# Substitutions in a minibinder against an iron-sulfur cluster-binding protein

The target is an iron-sulfur cluster-binding protein from Rhodobacterales.

Target sequence: MKIAFLTADGNRIEAQAQPGASVMEIATGAGVPGIIGECSGSMACGTCHCKLTDDRYALVGPPGDDEAAMLEFSDTEPTATSRLSCQIALTPAHDGLIVHVPPWA

Starting binder sequence: SLEMMIKDTIRQIARETTDGRDRRDLMEAIRILESGDLDRFYEKLKRIHKRYRRSPSIERRSFRMHVGEIVMLYLALKRALQ

In silico complex, binder last:
């Protein structure tokens, strides 16, 4: 399965992914700039902040309460479709997922 | 205790902070936590974070490096007091 990362400078990085991997793991393996993962997916640092398109956000689902609280302390201000990429475990249904990498705008 | 762990972490950050205003903000957060007003403590943390987010200071980097742990402990404390 494949997912894509959209970087701040307008580049698209496509990556091969397998079910069970986190979005953060795929991003770091593909060298995606802007997703650092300093806490290695422990949720404690917010460096894996990403945002999704509205339709992909509906597919993936909203963050839980703890993740939502942690998003408020990210280096980039959270948006309505923000998630921590370390908390998105890929399934086959996520084929074609599009992930926006900070900084946006 | 979870509260003590939060306070010890904030005190460590405050010891590494040379700006008196920043230190007062961190000590105020401890006082709010000690009062038991967890909502106000969380709001204080958010205000400190927003002000410090763009800071180049190494002392403010200590806060940014540890704020995730503080938030996780706060959430655990909040659940324990339900």
């Amino acid at each position: 399965m494949k997912i894509a990362f959209l970087t701040a400078d307008g580049n698209r990085i496509e990556a091969q992914a397998q079910p069970g991997a986190s979005v953060m793991e795929i991003a770091t393996g593909a060298g995606v700039p802007g997703i650092i993962g300093e806490c290695s997916g422990s949720m404690a640092c917010g460096t894996c902040h990403c945002k999704l398109t509205d339709d992909r956000y509906a597919l993936v689902g909203p963050p839980g309460d703890d993740e939502a609280a942690m998003l408020e302390f990210s280096d980039t201000e959270p948006t309505a479709t923000s998630r921590l990429s370390c908390q998105i475990a890929l399934t086959p249904a996520h084929d074609g997922l599009i992930v926006h990498v900070p900084p946006w705008a | 205790s979870l509260e003590m762990m939060i306070k010890d972490t904030i005190r460590q950050i405050a010891r590494e902070t040379t700006d008196g205003r920043d230190r007062r903000d961190l000590m105020e957060a401890i006082r709010i936590l000690e009062s038991g007003d967890l909502d106000r403590f969380y709001e204080k943390l958010k205000r400190i974070h927003k002000r410090y987010r763009r800071s180049p200071s190494i002392e403010r980097r200590s806060f940014r490096m540890h704020v995730g742990e503080i938030v996780m402990l706060y959430l655990a404390l909040k659940r324990a007091l339900q």

All structures and effects on binding described here are computed predictions, not measurements.

1. The first step examines L75→R, in helix 4 of the binder. Predicted binding is essentially unaffected. The leucine rests against target D66 and A69, and the arginine keeps those contacts while forming salt bridges with D65 and D66. Elsewhere, binder R64 pairs with target E38, and binder H49 loses its hydrogen bond to the backbone of target S74. The new charge pairs may only repay the cost of drawing charged groups out of water. The starting design remains the best so far.

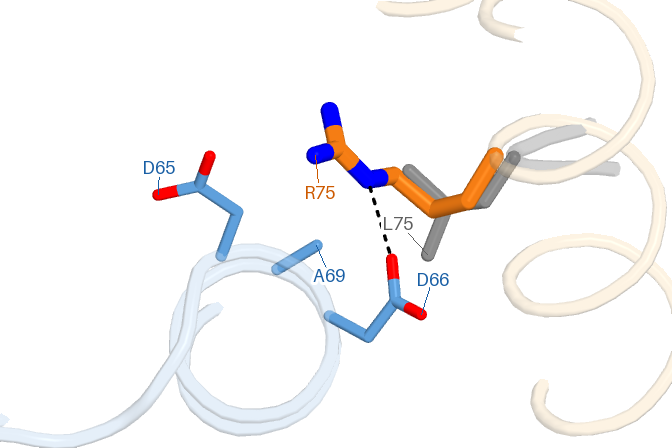
Binder L75→R beside target D65, D66 and A69, with the old side chain in gray, the new one in orange and target residues in blue. In every panel, a dashed line is a polar contact in that particular model; the text goes by what most predictions agree on, which may be fewer bonds.

2. As a variant of the starting design, L75→N is predicted to be a stronger binder. Asparagine gives up the leucine's contact with target A69 but stays against D66 and hydrogen-bonds to its backbone. Binder V71 now reaches target A69 and binder R64 pairs with target E38, while binder H49 loses its bond to target S74 and binder M72 leaves target M70. A short polar side chain able to engage the backbone seems to suit this acidic spot. N75 is carried forward.

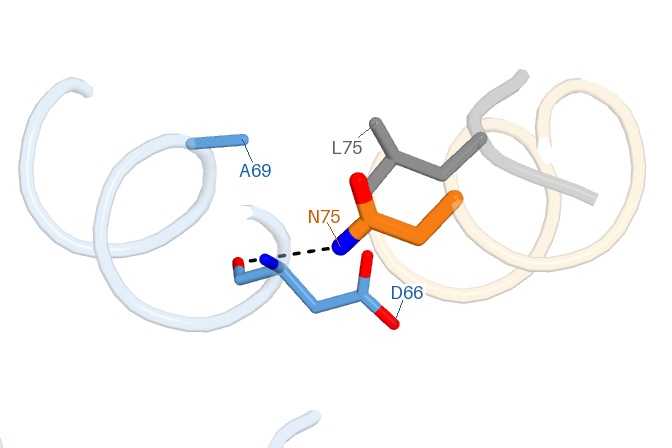
Binder L75→N with target D66 and A69.

3. If the binder undergoes H49→F, in helix 3, its complex with the target is expected to form far less readily. Histidine both lies against target F73 and hydrogen-bonds to its backbone. Phenylalanine preserves the packing but has no polar group for the bond, which probably contributes to the drop. Binder Y42 also loses a hydrogen bond to the backbone of target A69, and a new one from binder R53 to the backbone of target E72 does not compensate. The substitution is dropped.

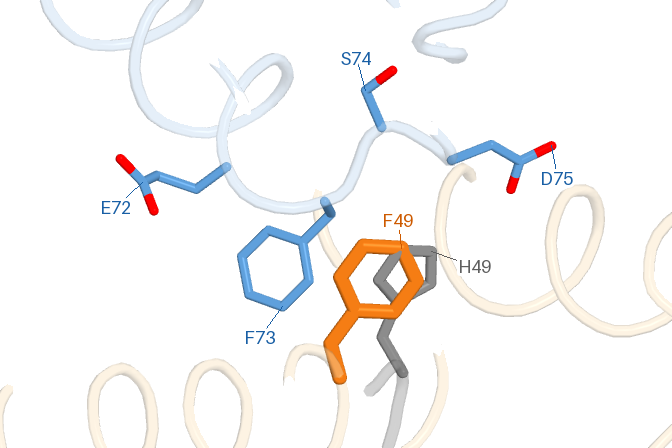
Binder H49→F with target E72, F73, S74 and D75.

4. According to the structural model, H49→W increases binding to the target. Tryptophan lies against target F73 and S74, and replaces the histidine's backbone hydrogen bond at F73 with bonds at E72 and S74. Like histidine and unlike phenylalanine, it has a ring NH, suggesting that this position needs a ring that can also bond to the target's main chain. The gain comes even though binder R64 loses its salt bridge with target E38. W49 joins N75 in the best design so far.

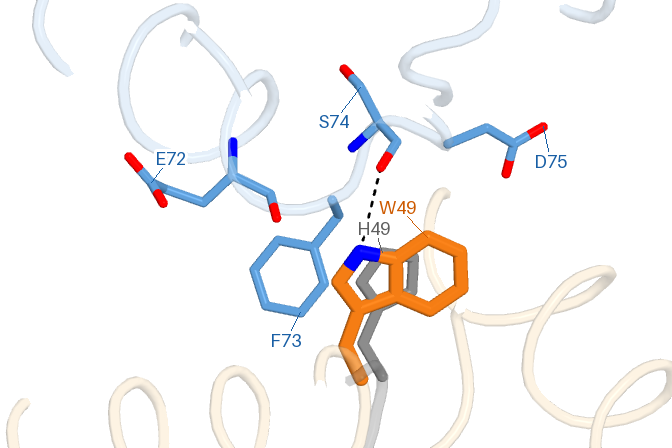
Binder H49→W with target E72, F73, S74 and D75.

5. Here R53→N, in helix 3 of the binder, is examined. Predicted binding is greatly diminished. In the best design so far, the arginine extends along target loop residues D75 and E77 and forms a salt bridge with E77. Asparagine is shorter and uncharged, so it is unlikely to do the same job. The model cannot place this variant reliably on the target, which leaves its new contacts unknown. R53 stays.

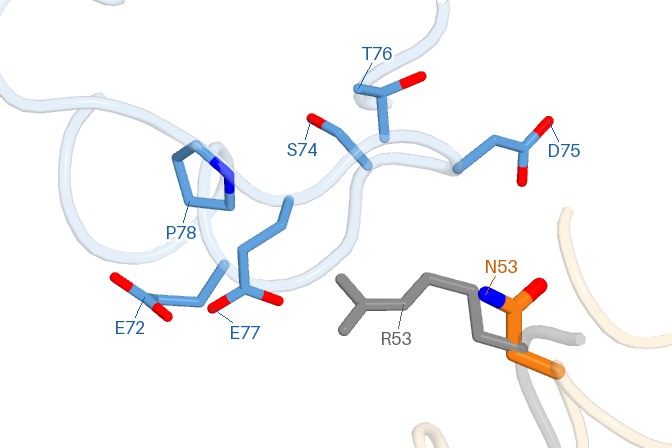
Binder R53→N, overlaid on the earlier design's pose, near target D75, T76 and E77.

6. As a variant of the best design so far, L45→E is a much weaker binder in the prediction. This helix 3 leucine sits against the ring of target F73. No dependable arrangement of the complex emerges with glutamate, but chemistry suggests a cause: a carboxylate pressed against a nonpolar ring loses water without gaining a partner, and it brings negative charge to an already acidic site. The substitution is not kept.

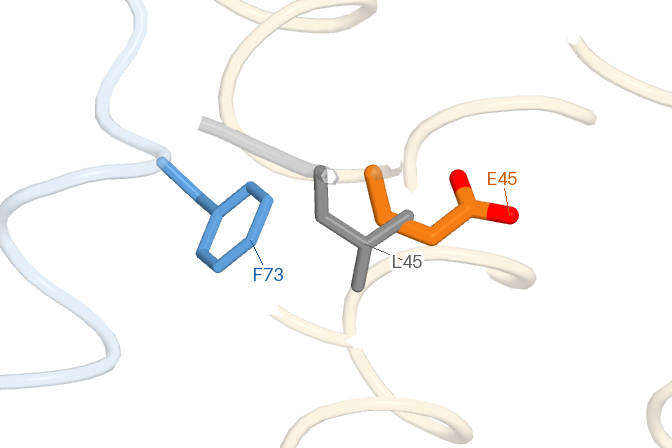
Binder L45→E with target F73.

7. If the binder undergoes R53→A, the complex is predicted to form much less readily. Alanine cuts the side chain back to a methyl group, removing both the length that lies along target D75 and E77 and the charge that pairs with E77. How the variant would dock is uncertain. Since alanine adds nothing likely to clash, the result points to the loss of arginine itself as the problem, and R53 is retained.

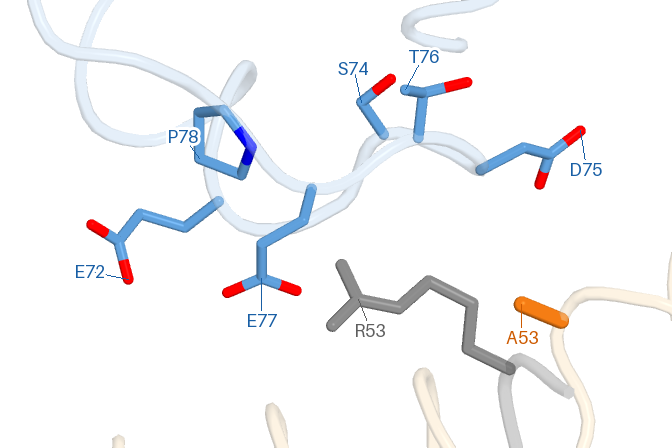
Binder R53→A near target D75, T76 and E77.

8. In the structural model, Y42→E sharply decreases binding. The tyrosine, in helix 3 of the binder, covers target A69 and F73 and hydrogen-bonds to the backbone of A69. The glutamate variant yields no trustworthy binding geometry. As at binder position 45, the likely trouble is that a negative charge replaces nonpolar surface next to target F73, on a helix that carries acidic residues of its own. The best design so far is unchanged.

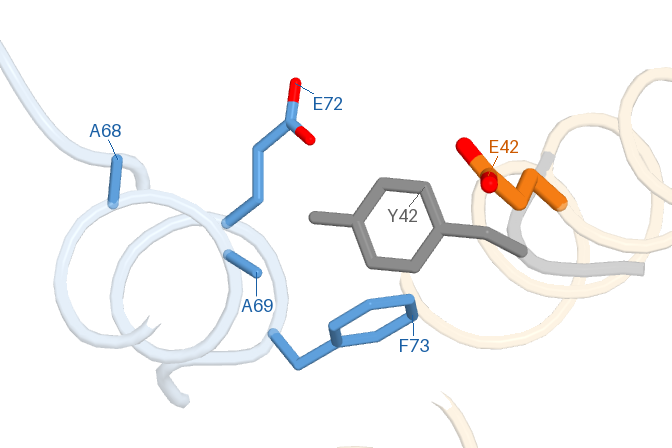
Binder Y42→E with target A68, A69, E72 and F73.

9. This step examines R53→S. Computed binding is severely reduced, and the binder's position on the target is left unresolved. Serine can form hydrogen bonds, but only close to its own backbone, and it cannot reproduce the arginine's salt bridge with target E77. Taken with the asparagine result, this suggests that polarity alone is not enough opposite the acidic loop. The binder keeps R53.

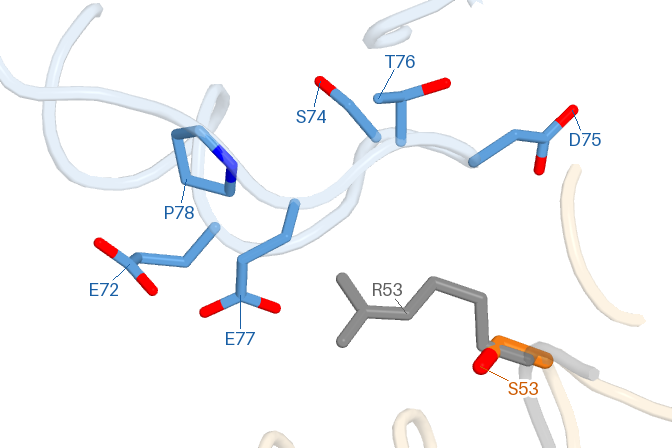
Binder R53→S, overlaid on the earlier design's pose, near target D75, T76 and E77.

10. The variant carrying V71→M, in helix 4, is predicted to be a far weaker binder than the best design so far. Valine nestles against A69, M70 and F73 on the target helix. Methionine is also hydrophobic, but it is longer and more flexible, and may not fit a space suited to a compact, branched side chain. The modelled complex is too uncertain to confirm this. V71 remains.

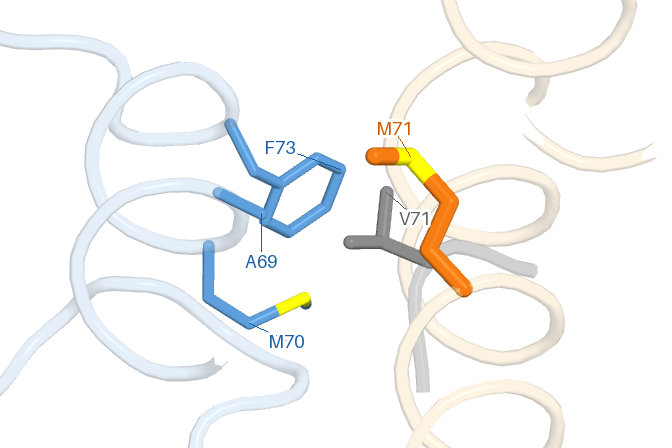
Binder V71→M with target A69, M70 and F73.

11. With R53→Y in the binder, the complex is expected to form far less readily. Tyrosine offers bulk and a hydrogen-bonding tip in place of the arginine that meets target D75 and E77, yet the model finds no convincing placement for the variant. Size therefore seems no substitute for a positive charge on a long, flexible chain. The substitution is set aside.

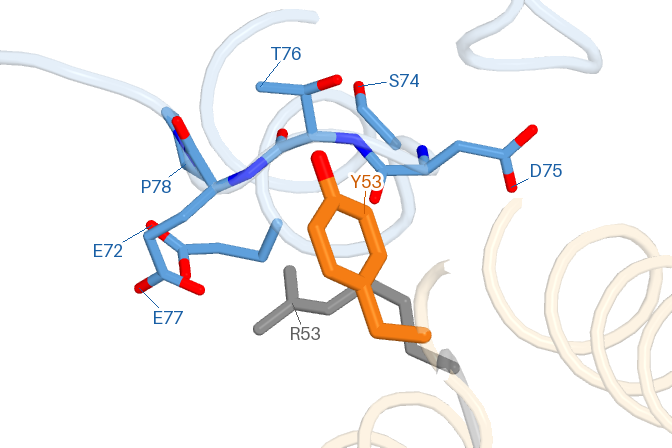
Binder R53→Y, overlaid on the earlier design's pose, near target D75, T76 and E77.

12. According to the model, G68→A, in helix 4 of the binder, greatly decreases binding. Glycine only grazes target A44, C45 and M70, whereas alanine presses on A44 and M70. Binder R64 regains its salt bridge with target E38, but binder W49 no longer lies against target S74. The added methyl may act as a wedge where the proteins approach closely, so more contact at one position need not mean a better overall fit. G68 is kept.

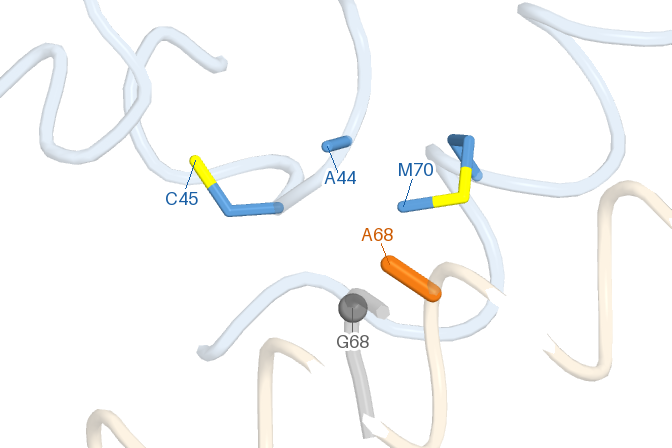
Binder G68→A with target A44, C45 and M70.

13. Here the substitution is L45→V. Predicted binding is enhanced by it. Valine touches target F73 just as leucine does, so the contacts do not explain the gain. Unlike glutamate, valine keeps the position nonpolar, and its smaller size may let the target's ring settle more comfortably between binder helices 3 and 4. V45 is carried forward with W49 and N75.

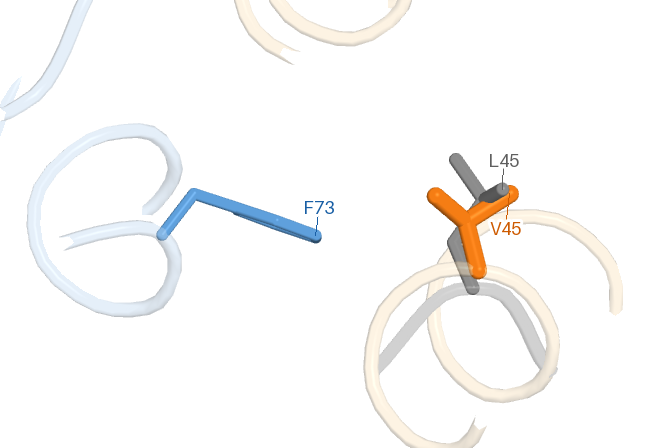
Binder L45→V with target F73.

14. As a variant of the design that now carries V45, V71→M is a much weaker binder in the model. This time its contacts can be read: methionine meets target M70 and F73, as valine does in this design. Binder W49, however, loses both its packing and its backbone hydrogen bond at target S74, while binder K50 gains a salt bridge with target E72. The longer side chain plausibly shifts the binder enough to disturb the neighbouring fit. V71 stays.

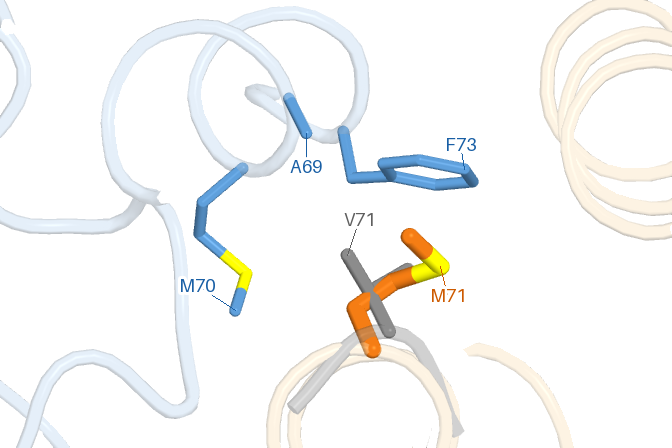
Binder V71→M with target A69, M70 and F73.

15. If the best design so far undergoes R53→N, its complex is predicted to form far less readily. In this design the arginine hydrogen-bonds to the backbone of target S74, besides lying along D75 and pairing with E77. The asparagine variant again cannot be positioned with any certainty. The benefit of binder V45 apparently does not make this hold on the loop dispensable, and R53 is retained.

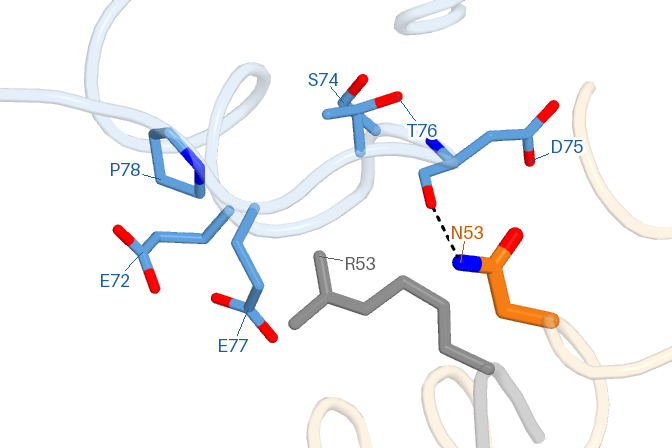
Binder R53→N, overlaid on the earlier design's pose, near target S74, D75 and E77.

16. According to the structural model, R53→S on the same design strongly decreases binding. The variant's docking is too doubtful to interpret, but serine is presumably too short to span target S74, D75 and E77 as arginine does, and it has no charge to offer them. A similar loss with either leucine or valine at binder position 45 strengthens the case for arginine, which stays.

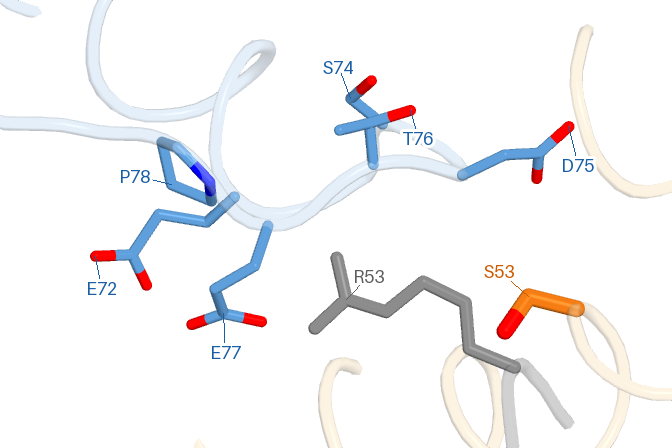
Binder R53→S, overlaid on the earlier design's pose, near target S74, D75 and E77.

17. This step tests Y42→F. Predicted binding is about the same. Without the hydroxyl, the hydrogen bond to the backbone of target A69 disappears, but the ring still covers A69 and F73 and also touches E72. Set beside the glutamate result, this suggests that the ring matters more than the hydrogen bond at binder position 42. With no clear gain, the best design so far keeps Y42.

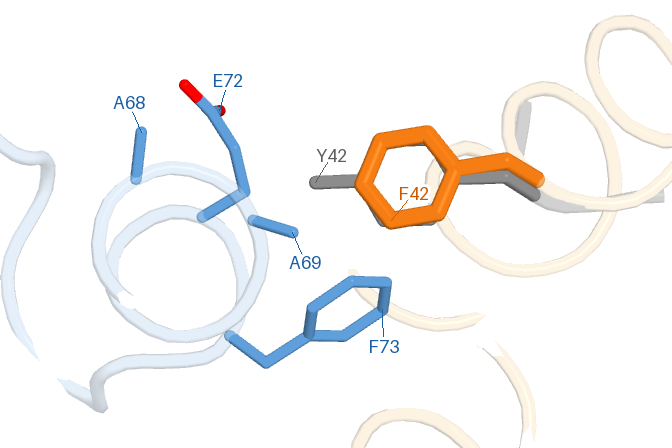
Binder Y42→F with target A68, A69, E72 and F73.

18. The variant with K46→Y, in helix 3, is expected to be a far weaker binder. Lysine lies against target E72 and F73, where its flexible carbon chain and positive tip plausibly suit a surface that is part aromatic and part acidic, even without a salt bridge. Tyrosine removes the charge and adds a rigid ring. Because the model does not settle on a binding mode, these possible causes cannot be separated. K46 remains.

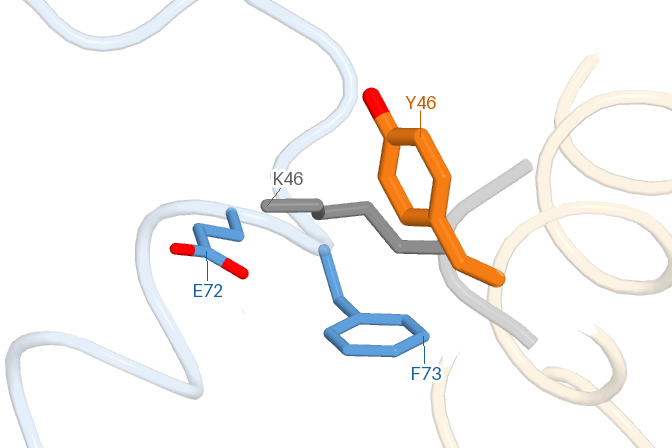
Binder K46→Y with target E72 and F73.

19. If the binder undergoes R64→K, in helix 4, its complex is predicted to form less readily. In the best design so far, the arginine forms salt bridges with target E38 and D75, whereas lysine keeps only the pairing with D75. Binder W49 also loses its packing and hydrogen bond at target S74. The charge is unchanged, so arginine's longer reach and broad, forked tip probably account for the difference. R64 is kept.

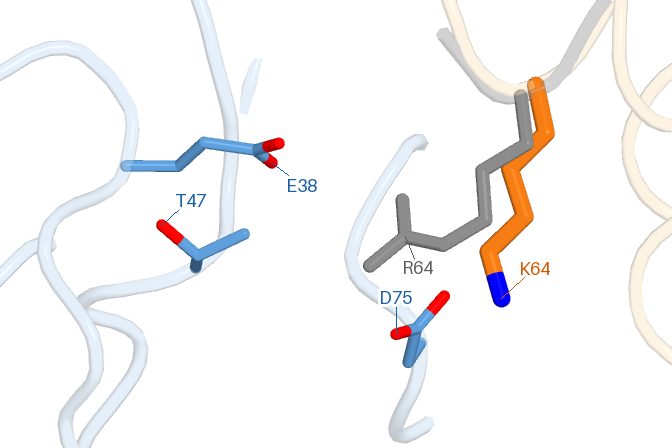
Binder R64→K with target E38, T47 and D75.

The best design overall is the one from step 13, which combines L45→V, H49→W and L75→N. It is predicted to bind far better than the starting design, and its interface is modelled with confidence.

Final binder sequence: SLEMMIKDTIRQIARETTDGRDRRDLMEAIRILESGDLDRFYEKVKRIWKRYRRSPSIERRSFRMHVGEIVMLYNALKRALQ

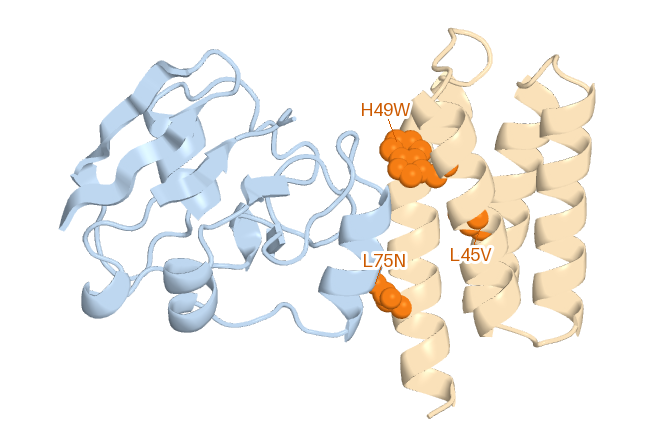
The whole final complex, with the target in pale blue, the binder in pale orange and the side chains from L45→V, H49→W and L75→N as orange spheres.

The predictions favor a binder that surrounds target F73 with closely fitted side chains from helices 3 and 4, here Y42, V45, K46, W49, V67 and V71. Binder position 42 does well with an aromatic ring, either tyrosine or phenylalanine, and positions 45 and 71 with compact, nonpolar valine. Position 49 favors a ring that can also hydrogen-bond to the target backbone, with tryptophan the best of those tried. Glycine at binder position 68 appears to leave needed room near target A44 and M70.

Around that core, the predictions favor long, positive side chains facing the target's acidic residues: binder R53 toward target D75 and E77, binder R64 between target E38 and D75, and binder K46 beside target E72. Extra charge does not help everywhere, since binder position 75 does better with an asparagine bonded to the backbone of target D66 than with arginine. Binder M72 meets target A44 and binder R79 pairs with target D66, but these positions, like binder V67, are untested.

The changes to avoid, as far as predicted binding goes, are acidic residues at binder positions 42 and 45, neutral replacements for R53, a ring without a hydrogen-bonding group at 49, and added bulk at 46, 68 or 71. Even the conservative exchange of arginine for lysine at 64 carries a predicted cost.